# A minibinder against a DUF2267 domain: reading the interface

The starting design is an 88-residue helical minibinder modelled against the DUF2267 domain-containing protein of Desulfocurvibacter africanus, possibly a single domain of it. All structures and binding effects here are inferred by computation, not observed in experiments.

Target sequence: MRYDAFLQDVRDRLQPGERDMAETAVAATLAALGVALSKEGRADLAPQLPKELKAHFSAGLENGLDTAELFLARVAQTMNLDTTAVEPMVSAVMAALRDAVSEGALRNALSTLPPDYNRILGLESQGPARGAMP

Starting binder sequence: DDDDELEEIFERLGGVSEKQKKILRKFYKKYSKNFSPSEIFSLLYVLLLALHALEKAEDDEDAKKAAKFYLKIAKKFIKKAKKAAAKQ

Predicted starting complex, target first:
Amino acid sequence: MRYDAFLQDVRDRLQPGERDMAETAVAATLAALGVALSKEGRADLAPQLPKELKAHFSAGLENGLDTAELFLARVAQTMNLDTTAVEPMVSAVMAALRDAVSEGALRNALSTLPPDYNRILGLESQGPARGAMP
Amino acid sequence: DDDDELEEIFERLGGVSEKQKKILRKFYKKYSKNFSPSEIFSLLYVLLLALHALEKAEDDEDAKKAAKFYLKIAKKFIKKAKKAAAKQ
């Protein structure tokens, strides 16, 4: 997928007053993911991303983000917004990632994250299997 | 004692080379008194992202763009902190 198409997908998912922040939301979210994901998860996703987005993954390497709260805090601080304001932006970037990369690679990469990430990253039960009962 | 706080920041940041520590230490010394503890951490985090991107910028135009992006954010943080300090 091309970078311009990815950015437009994110912009389309944001409120009209937020659309100017799409590039910053992408950069901040990808950098935070680059820290939070395992080496294997990053290696699975990076080849499927536009080259411009890979640069943010690489910039985030070797940072220790332990919790979803820290993840949101870093996105919020990078964007100079409250954490509540960045949640829908993180959600929009994650939705665009689902459009850009294979479902299997994304699911595998995100599977190593603690459960407190599930809501903010849009981690859902598995699709047709219906095995995702509590 | 400033060294203790900065060392804790380097541990929390992770993946900070000695070359990068030298650069971040200069920014810490210059700006730390203008920032709260969380704000100085945020500045150094964004600068570290810029430094990581710059290491690849020689052969990667996208890494160069990412570095410029992070440096712009760092400049905004510094400008905001200086404005707050000028009030009091």

Target residues are always labelled "target"; all others belong to the binder, which docks through helices 3 and 4. On helix 3, S42 rests against target Q77, Y45 against target R74, L49 against target A31 and A59, and K56 against target S58, while H52 hydrogen-bonds to the backbone of target A59. On helix 4, D62 lies by target K51 and the like-charged target E52, F69 covers target T24 and A27, and Y70 hydrogen-bonds to target H56.

Each variant is compared with the working design, the best one so far. Contacts can shift between models even where the sequence is unchanged.

## Helix 3 and its neighbours on helix 4

S42 packs against target Q77. Is binding to the target lower or higher after S42N?

Prediction: Higher. N42 keeps that contact and adds a hydrogen bond to target N80, while H52 settles against target L61. The longer amide side chain probably reaches a polar partner that serine cannot. S42N enters the working design.

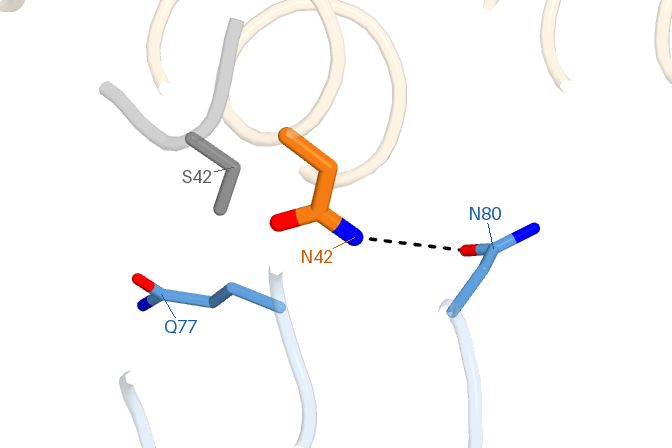
S42N beside target Q77 and N80, with the old side chain gray, the new one orange and target residues blue. Dashes in these pictures mark polar contacts in a single prediction; some don't hold up in repeat predictions, and the text doesn't count them.

N42 now bonds to target N80, and Y45 lies against target L61 and Q77. Does binding get worse or better with N42S and Y45E together?

Prediction: Much worse, most likely. No reliable bound arrangement emerges. N42S merely restores the starting serine, which allowed docking, so suspicion falls on Y45E: it puts a charge where a broad ring covered the target. The working design stands.

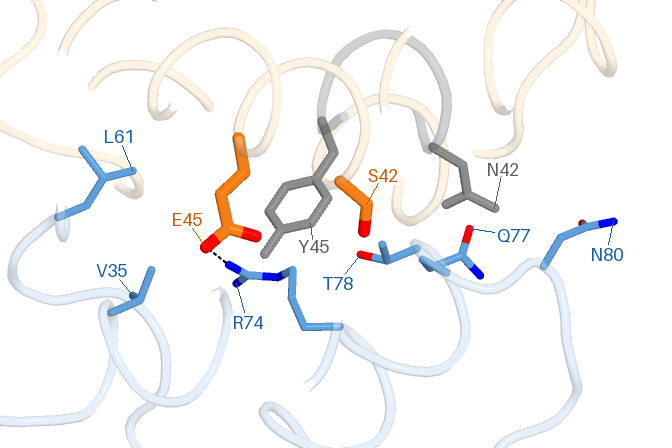
Y45E and N42S near target L61, R74, Q77 and N80.

L48 on helix 3 touches target L61, and F77 on helix 4 touches target N80. Is binding worse or better with L48S plus F77H?

Prediction: Neither; about the same. S48 has no lasting contact, whereas H77 still meets target N80. I73 and K80 gain contacts with target T78 and N80, respectively, but N42 loses its hydrogen bond and V46 leaves target T78. Gains and losses may cancel. Neither mutation is kept.

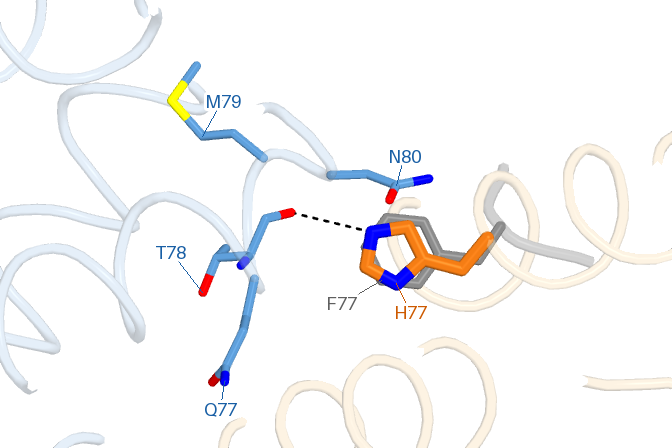
F77H alongside target Q77, T78, M79 and N80.

F41 and Y45, a turn apart on helix 3, both pack against target Q77, and Y45 also meets target L61. Is binding lower or higher after F41Y and Y45N?

Prediction: Much lower. Y41 still packs on target Q77, but N45 only grazes target R74, Q77 and T78. A short amide plausibly cannot replace the ring's surface, although this pair does not separate the two mutations. Both are dropped.

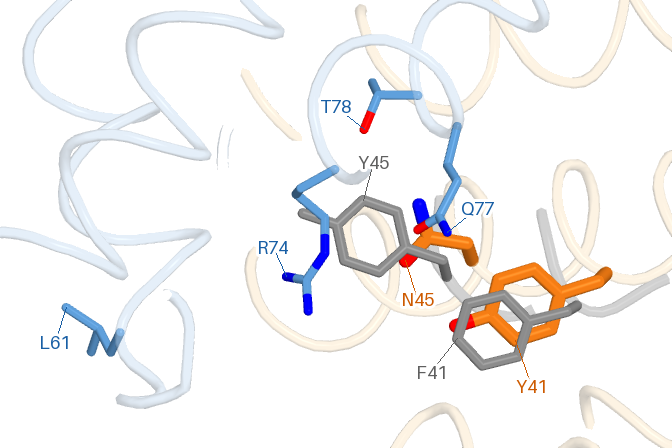
Y45N and F41Y with target L61, R74, Q77 and T78.

L48 leans on the target's loop residue L61. Does binding get worse or better with L48F?

Prediction: Much worse, most likely. The model cannot place this variant with confidence. Since a variant with serine here was tolerated, the likelier problem is the ring's bulk beside the loop, rather than the loss of leucine. L48 stays.

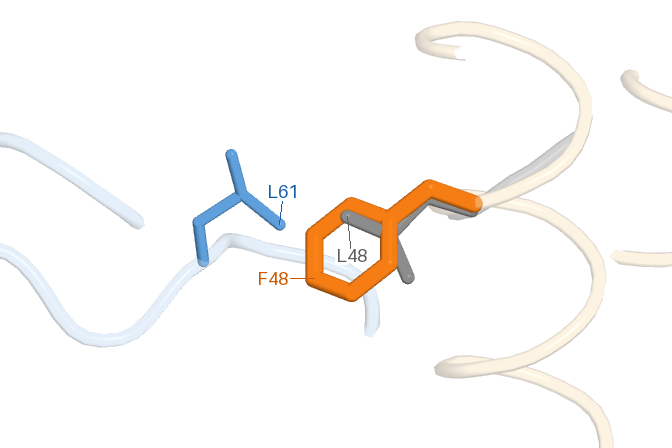
L48F next to target L61, overlaid on the working design's pose.

K80, on helix 4, has no consistent contact with the target. Is binding worse or better with K80Y?

Prediction: Worse. Y80 finds no steady partner either, so the contacts do not explain the decline. The lysine is retained.

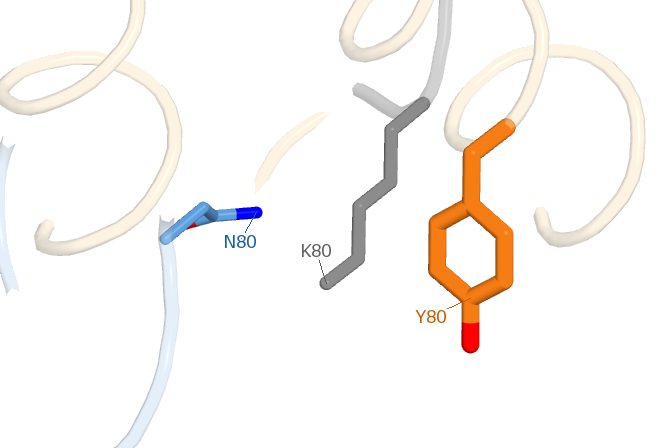
K80Y near target N80.

L49 packs against target A59, and F77 against target N80. Is binding lower or higher after L49Q with F77L?

Prediction: Lower. Q49 still meets target A59, while L77 only brushes target Q77. Contacts appear elsewhere, including Y70 with target A31, but F41 and V46 lose their packing and N42 its hydrogen bond. A polar amide may suit the alanine's methyl group poorly, though either mutation could be responsible. Neither is carried forward.

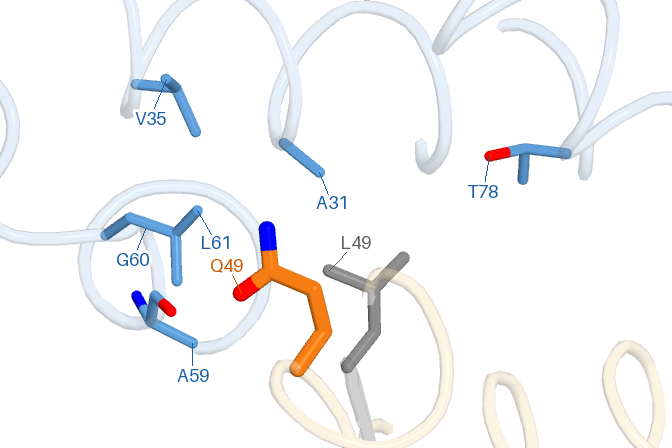
L49Q among target A31, V35, A59, L61 and T78.

## Along helix 4 and across to position 41

A66 makes only glancing contact with target A55 and H56. Does binding get worse or better with A66Y?

Prediction: Much worse, most likely. No dependable docking is found. Light contact need not mean spare room: alanine may sit where the helices approach too closely for a tyrosine. A66 stays.

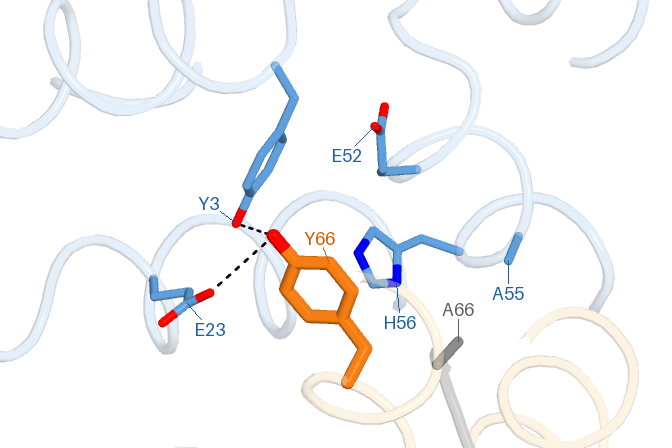
A66Y near target E52, A55 and H56.

D62 packs against target K51. Y70 packs against target H56 and A59 and hydrogen-bonds to that histidine. Is binding worse or better with D62W and Y70L?

Prediction: Much worse. The complex has no convincing pose. Leucine cannot supply tyrosine's hydrogen bond, and tryptophan replaces a small acid beside a lysine with a large neutral ring. Either could be costly, and both are discarded.

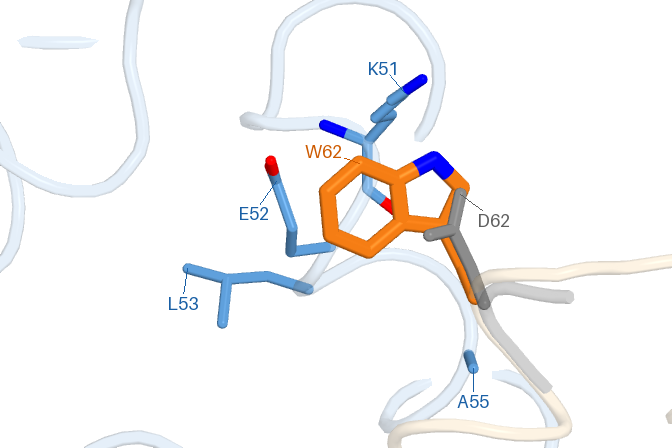
D62W by target K51, E52 and A55, overlaid on the working design's pose.

I73, within helix 4, lightly touches target T24 and T78. Is binding lower or higher after I73P?

Prediction: Much lower. The binder no longer docks in a well-defined way. Proline lacks the backbone NH that a helix needs, so it probably distorts the segment carrying F69 and Y70. I73 remains.

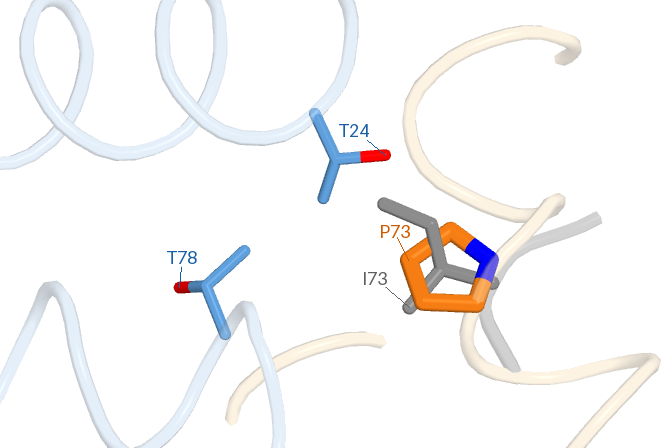
I73P with target T24 and T78, overlaid on the working design's pose.

F41 rests on target Q77, while K80 has no regular partner. Does binding get worse or better with F41L and K80R?

Prediction: Much worse, most likely. L41 only skims target Q77, R80 only skims target N80, and V46 loses target T78. These modest changes do not account well for so large a drop, and neither mutation can be singled out. The working design is unchanged.

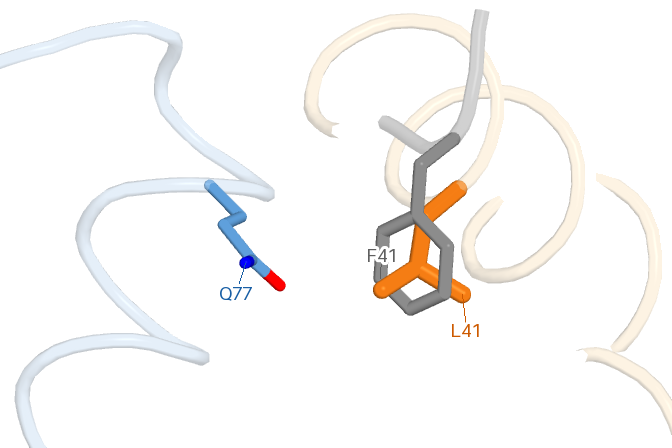
F41L beside target Q77.

## Around target A59 and the flanking helices

L49 sits against target A59. Is binding worse or better with L49F?

Prediction: Worse. F49 packs on target A31 and L61 instead. D62 and A66 gain contact with target A55, but Y70 loses its packing on target H56 and A59. The larger ring seems to shift the binder, suggesting that shape matters here as well as hydrophobicity. L49 is kept.

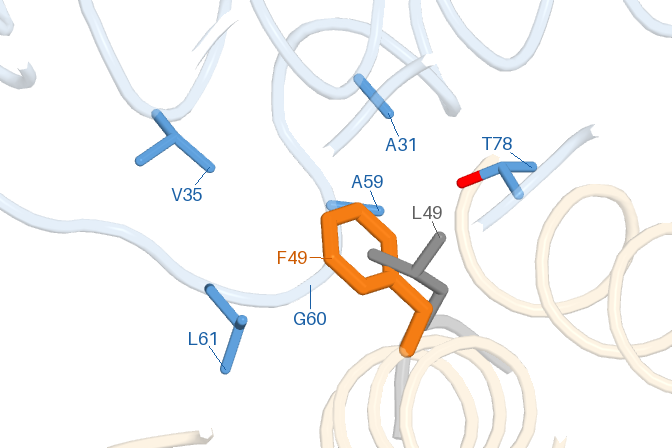
L49F amid target A31, V35, A59 and L61.

A53, a turn further along helix 3, makes no steady contact with the target. Is binding lower or higher after A53L?

Prediction: Much higher. L53 packs against target A55 and A59. H52 also gains a hydrogen bond to the backbone of target S58, and Y70 both packs on target A27 and bonds to its backbone. Leucine probably fills a gap over small, nonpolar side chains and helps seat both helices. A53L joins S42N in the working design.

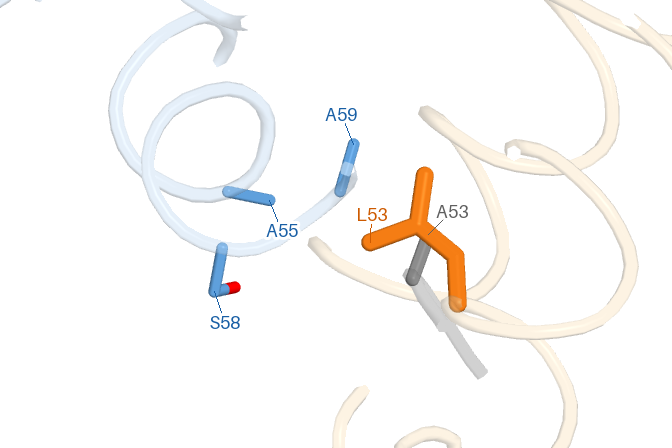
A53L facing target A55, S58 and A59.

In this working design, L49 still packs against target A59. Does binding get worse or better with L49D?

Prediction: Much worse, most likely. D49 forms a salt bridge with target R74, and Y45 hydrogen-bonds to the same arginine. However, H52 loses its backbone bond, D62 leaves target K51, and F69 moves from target T24 toward target H56. The ion pair apparently cannot repay the cost of putting a charge on a nonpolar patch. The mutation is dropped.

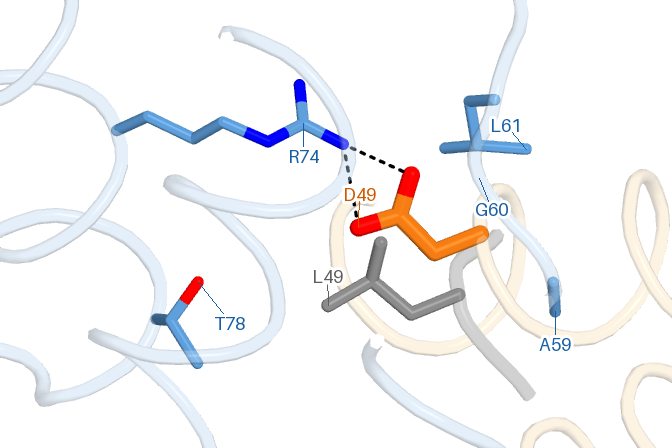
L49D with target A59, L61, R74 and T78.

Y45 now covers target R74, Q77 and T78, and F69 covers target E23, T24 and A27. Is binding worse or better with Y45R and F69Y?

Prediction: Much worse. No trustworthy complex is obtained. Arginine would bring a positive charge near target R74, and the added hydroxyl at 69 might crowd the target helix. The effects cannot be separated, though every variant lacking Y45 fares badly. Neither mutation is kept.

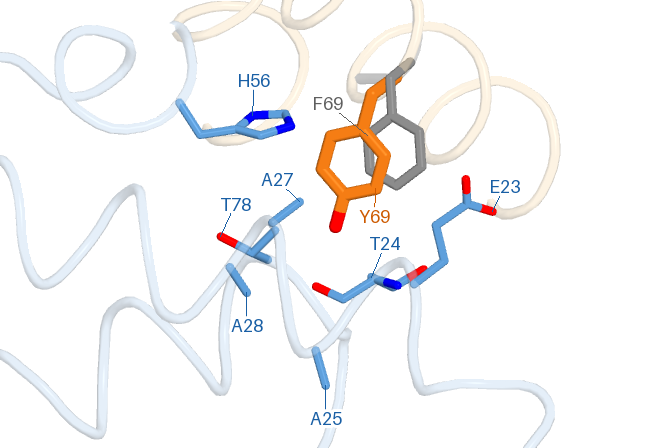
F69Y by target E23, T24 and A27, overlaid on the working design's pose.

## Near target Q77 and the G60–L61 loop

F41 packs against target Q77. Is binding lower or higher after F41G?

Prediction: Neither; essentially the same. G41 hardly reaches target Q77, I73 loses target T24, and F77 loses target M79. The ring at 41 thus appears to contribute little in this design, which cautions against blaming position 41 for the earlier paired declines. With no clear gain, F41 stays.

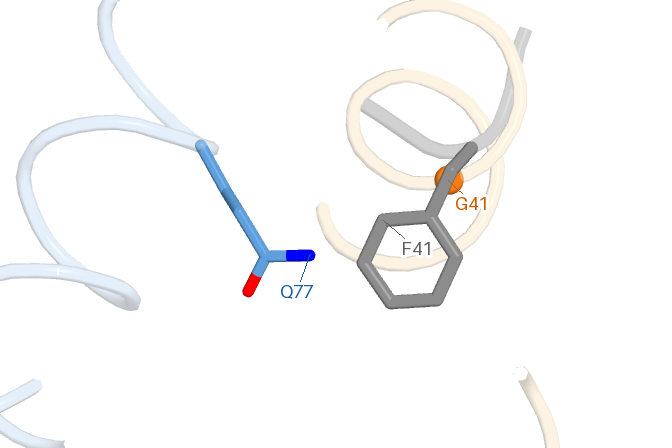
F41G next to target Q77.

L49 contacts target A59, and D62 contacts target K51. Does binding get worse or better with L49H and D62E?

Prediction: Much worse, most likely. H49 packs on target A59 and L61, and E62 still meets target K51, but H52 loses its backbone bond and Y70 its packing on target A27. A polar ring fitting poorly at 49 would agree with the other substitutions there, although D62E is not tested alone. Both are set aside.

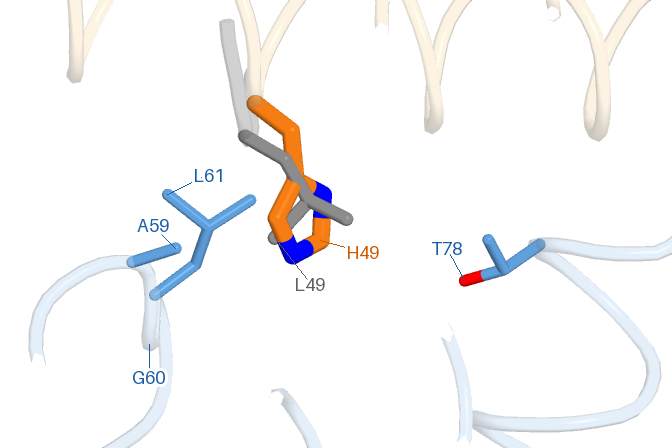
L49H near target A59, G60, L61 and T78.

H52 bonds to the backbone of target S58 and packs on target L61, while A63 on helix 4 just grazes target A55. Is binding worse or better with H52N and A63L?

Prediction: Better. N52 hydrogen-bonds to the backbone of target A59, L63 packs on target A55, and L53 gains target S58, though I73 loses target T24. A compact amide may suit the exposed backbone, and leucine may add useful nonpolar cover. The credit belongs to the pair, and both enter the working design.

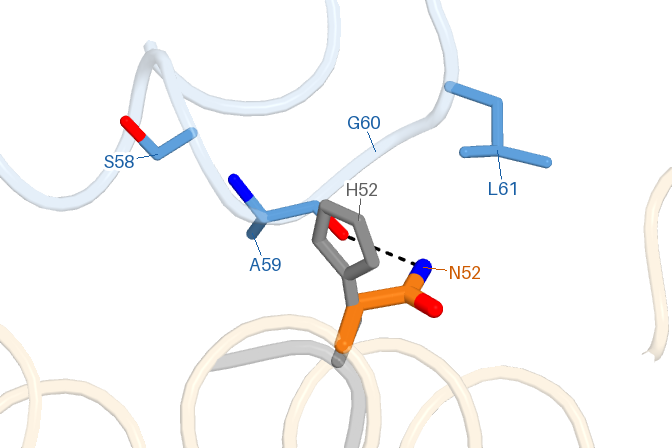
H52N beside target S58, A59, G60 and L61.

I73 is in slight contact with target T24 and T78, and F77 packs against target M79 and N80. Is binding lower or higher after I73L and F77M?

Prediction: Neither; essentially the same. L73 packs on both threonines, and M77 keeps target N80 but not target M79. Y45 gains target T78, while D62 loses target K51. These hydrophobic swaps seem to trade one contact for another, and they are not kept.

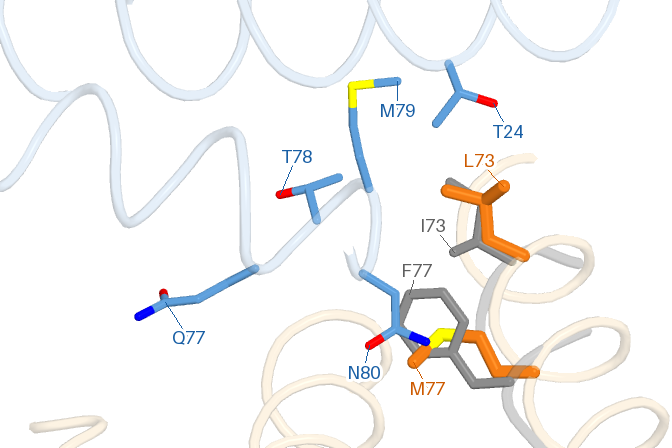
F77M and I73L with target T24, T78, M79 and N80.

## What this target wants from a binder

The best design overall carries S42N, H52N, A53L and A63L. It is predicted to bind much better than the starting design, with a confidently modelled interface.

Final binder sequence: DDDDELEEIFERLGGVSEKQKKILRKFYKKYSKNFSPSEIFNLLYVLLLALNLLEKAEDDEDLKKAAKFYLKIAKKFIKKAKKAAAKQ

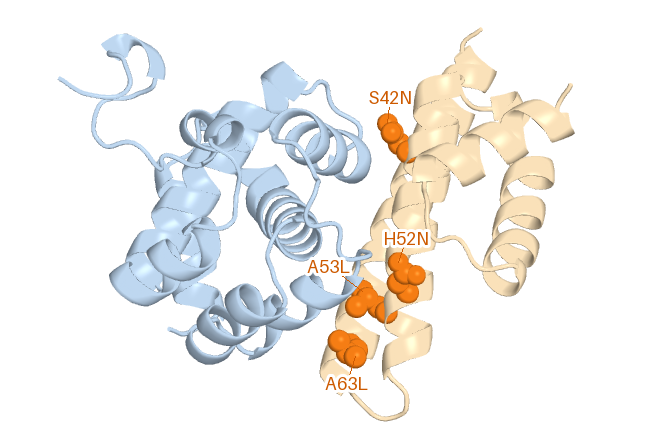
The final complex, with the target pale blue, the binder pale orange and side chains that differ from the start as orange spheres.

The predictions favor aliphatic cover over target A55 and A59. Leucine at 53 gives the largest single gain, leucine at 49 outperforms every replacement tried, and leucine at 63 helps in combination with N52.

Around that patch, they favor hydrogen bonds: N42 to target N80, N52 to the backbone of target A59, and, in the final model, K56 to the backbone of target S58. D62 adds a salt bridge with target K51.

They also favor keeping the aromatic residues Y45 against target R74 and Q77, F69 against target E23, T24 and A27, and Y70 bonded to target H56 and the backbone of target A27. The evidence for these comes from paired mutations and is strongest for Y45. Positions 41, 73 and 77 tolerate some substitutions.

The predictions argue against large rings at 48, 49 and 66, polar or charged residues at 49, charges at 45, tyrosine at 80 and proline within helix 4. A new contact, even a salt bridge, is not expected to help if it unseats the packing around it.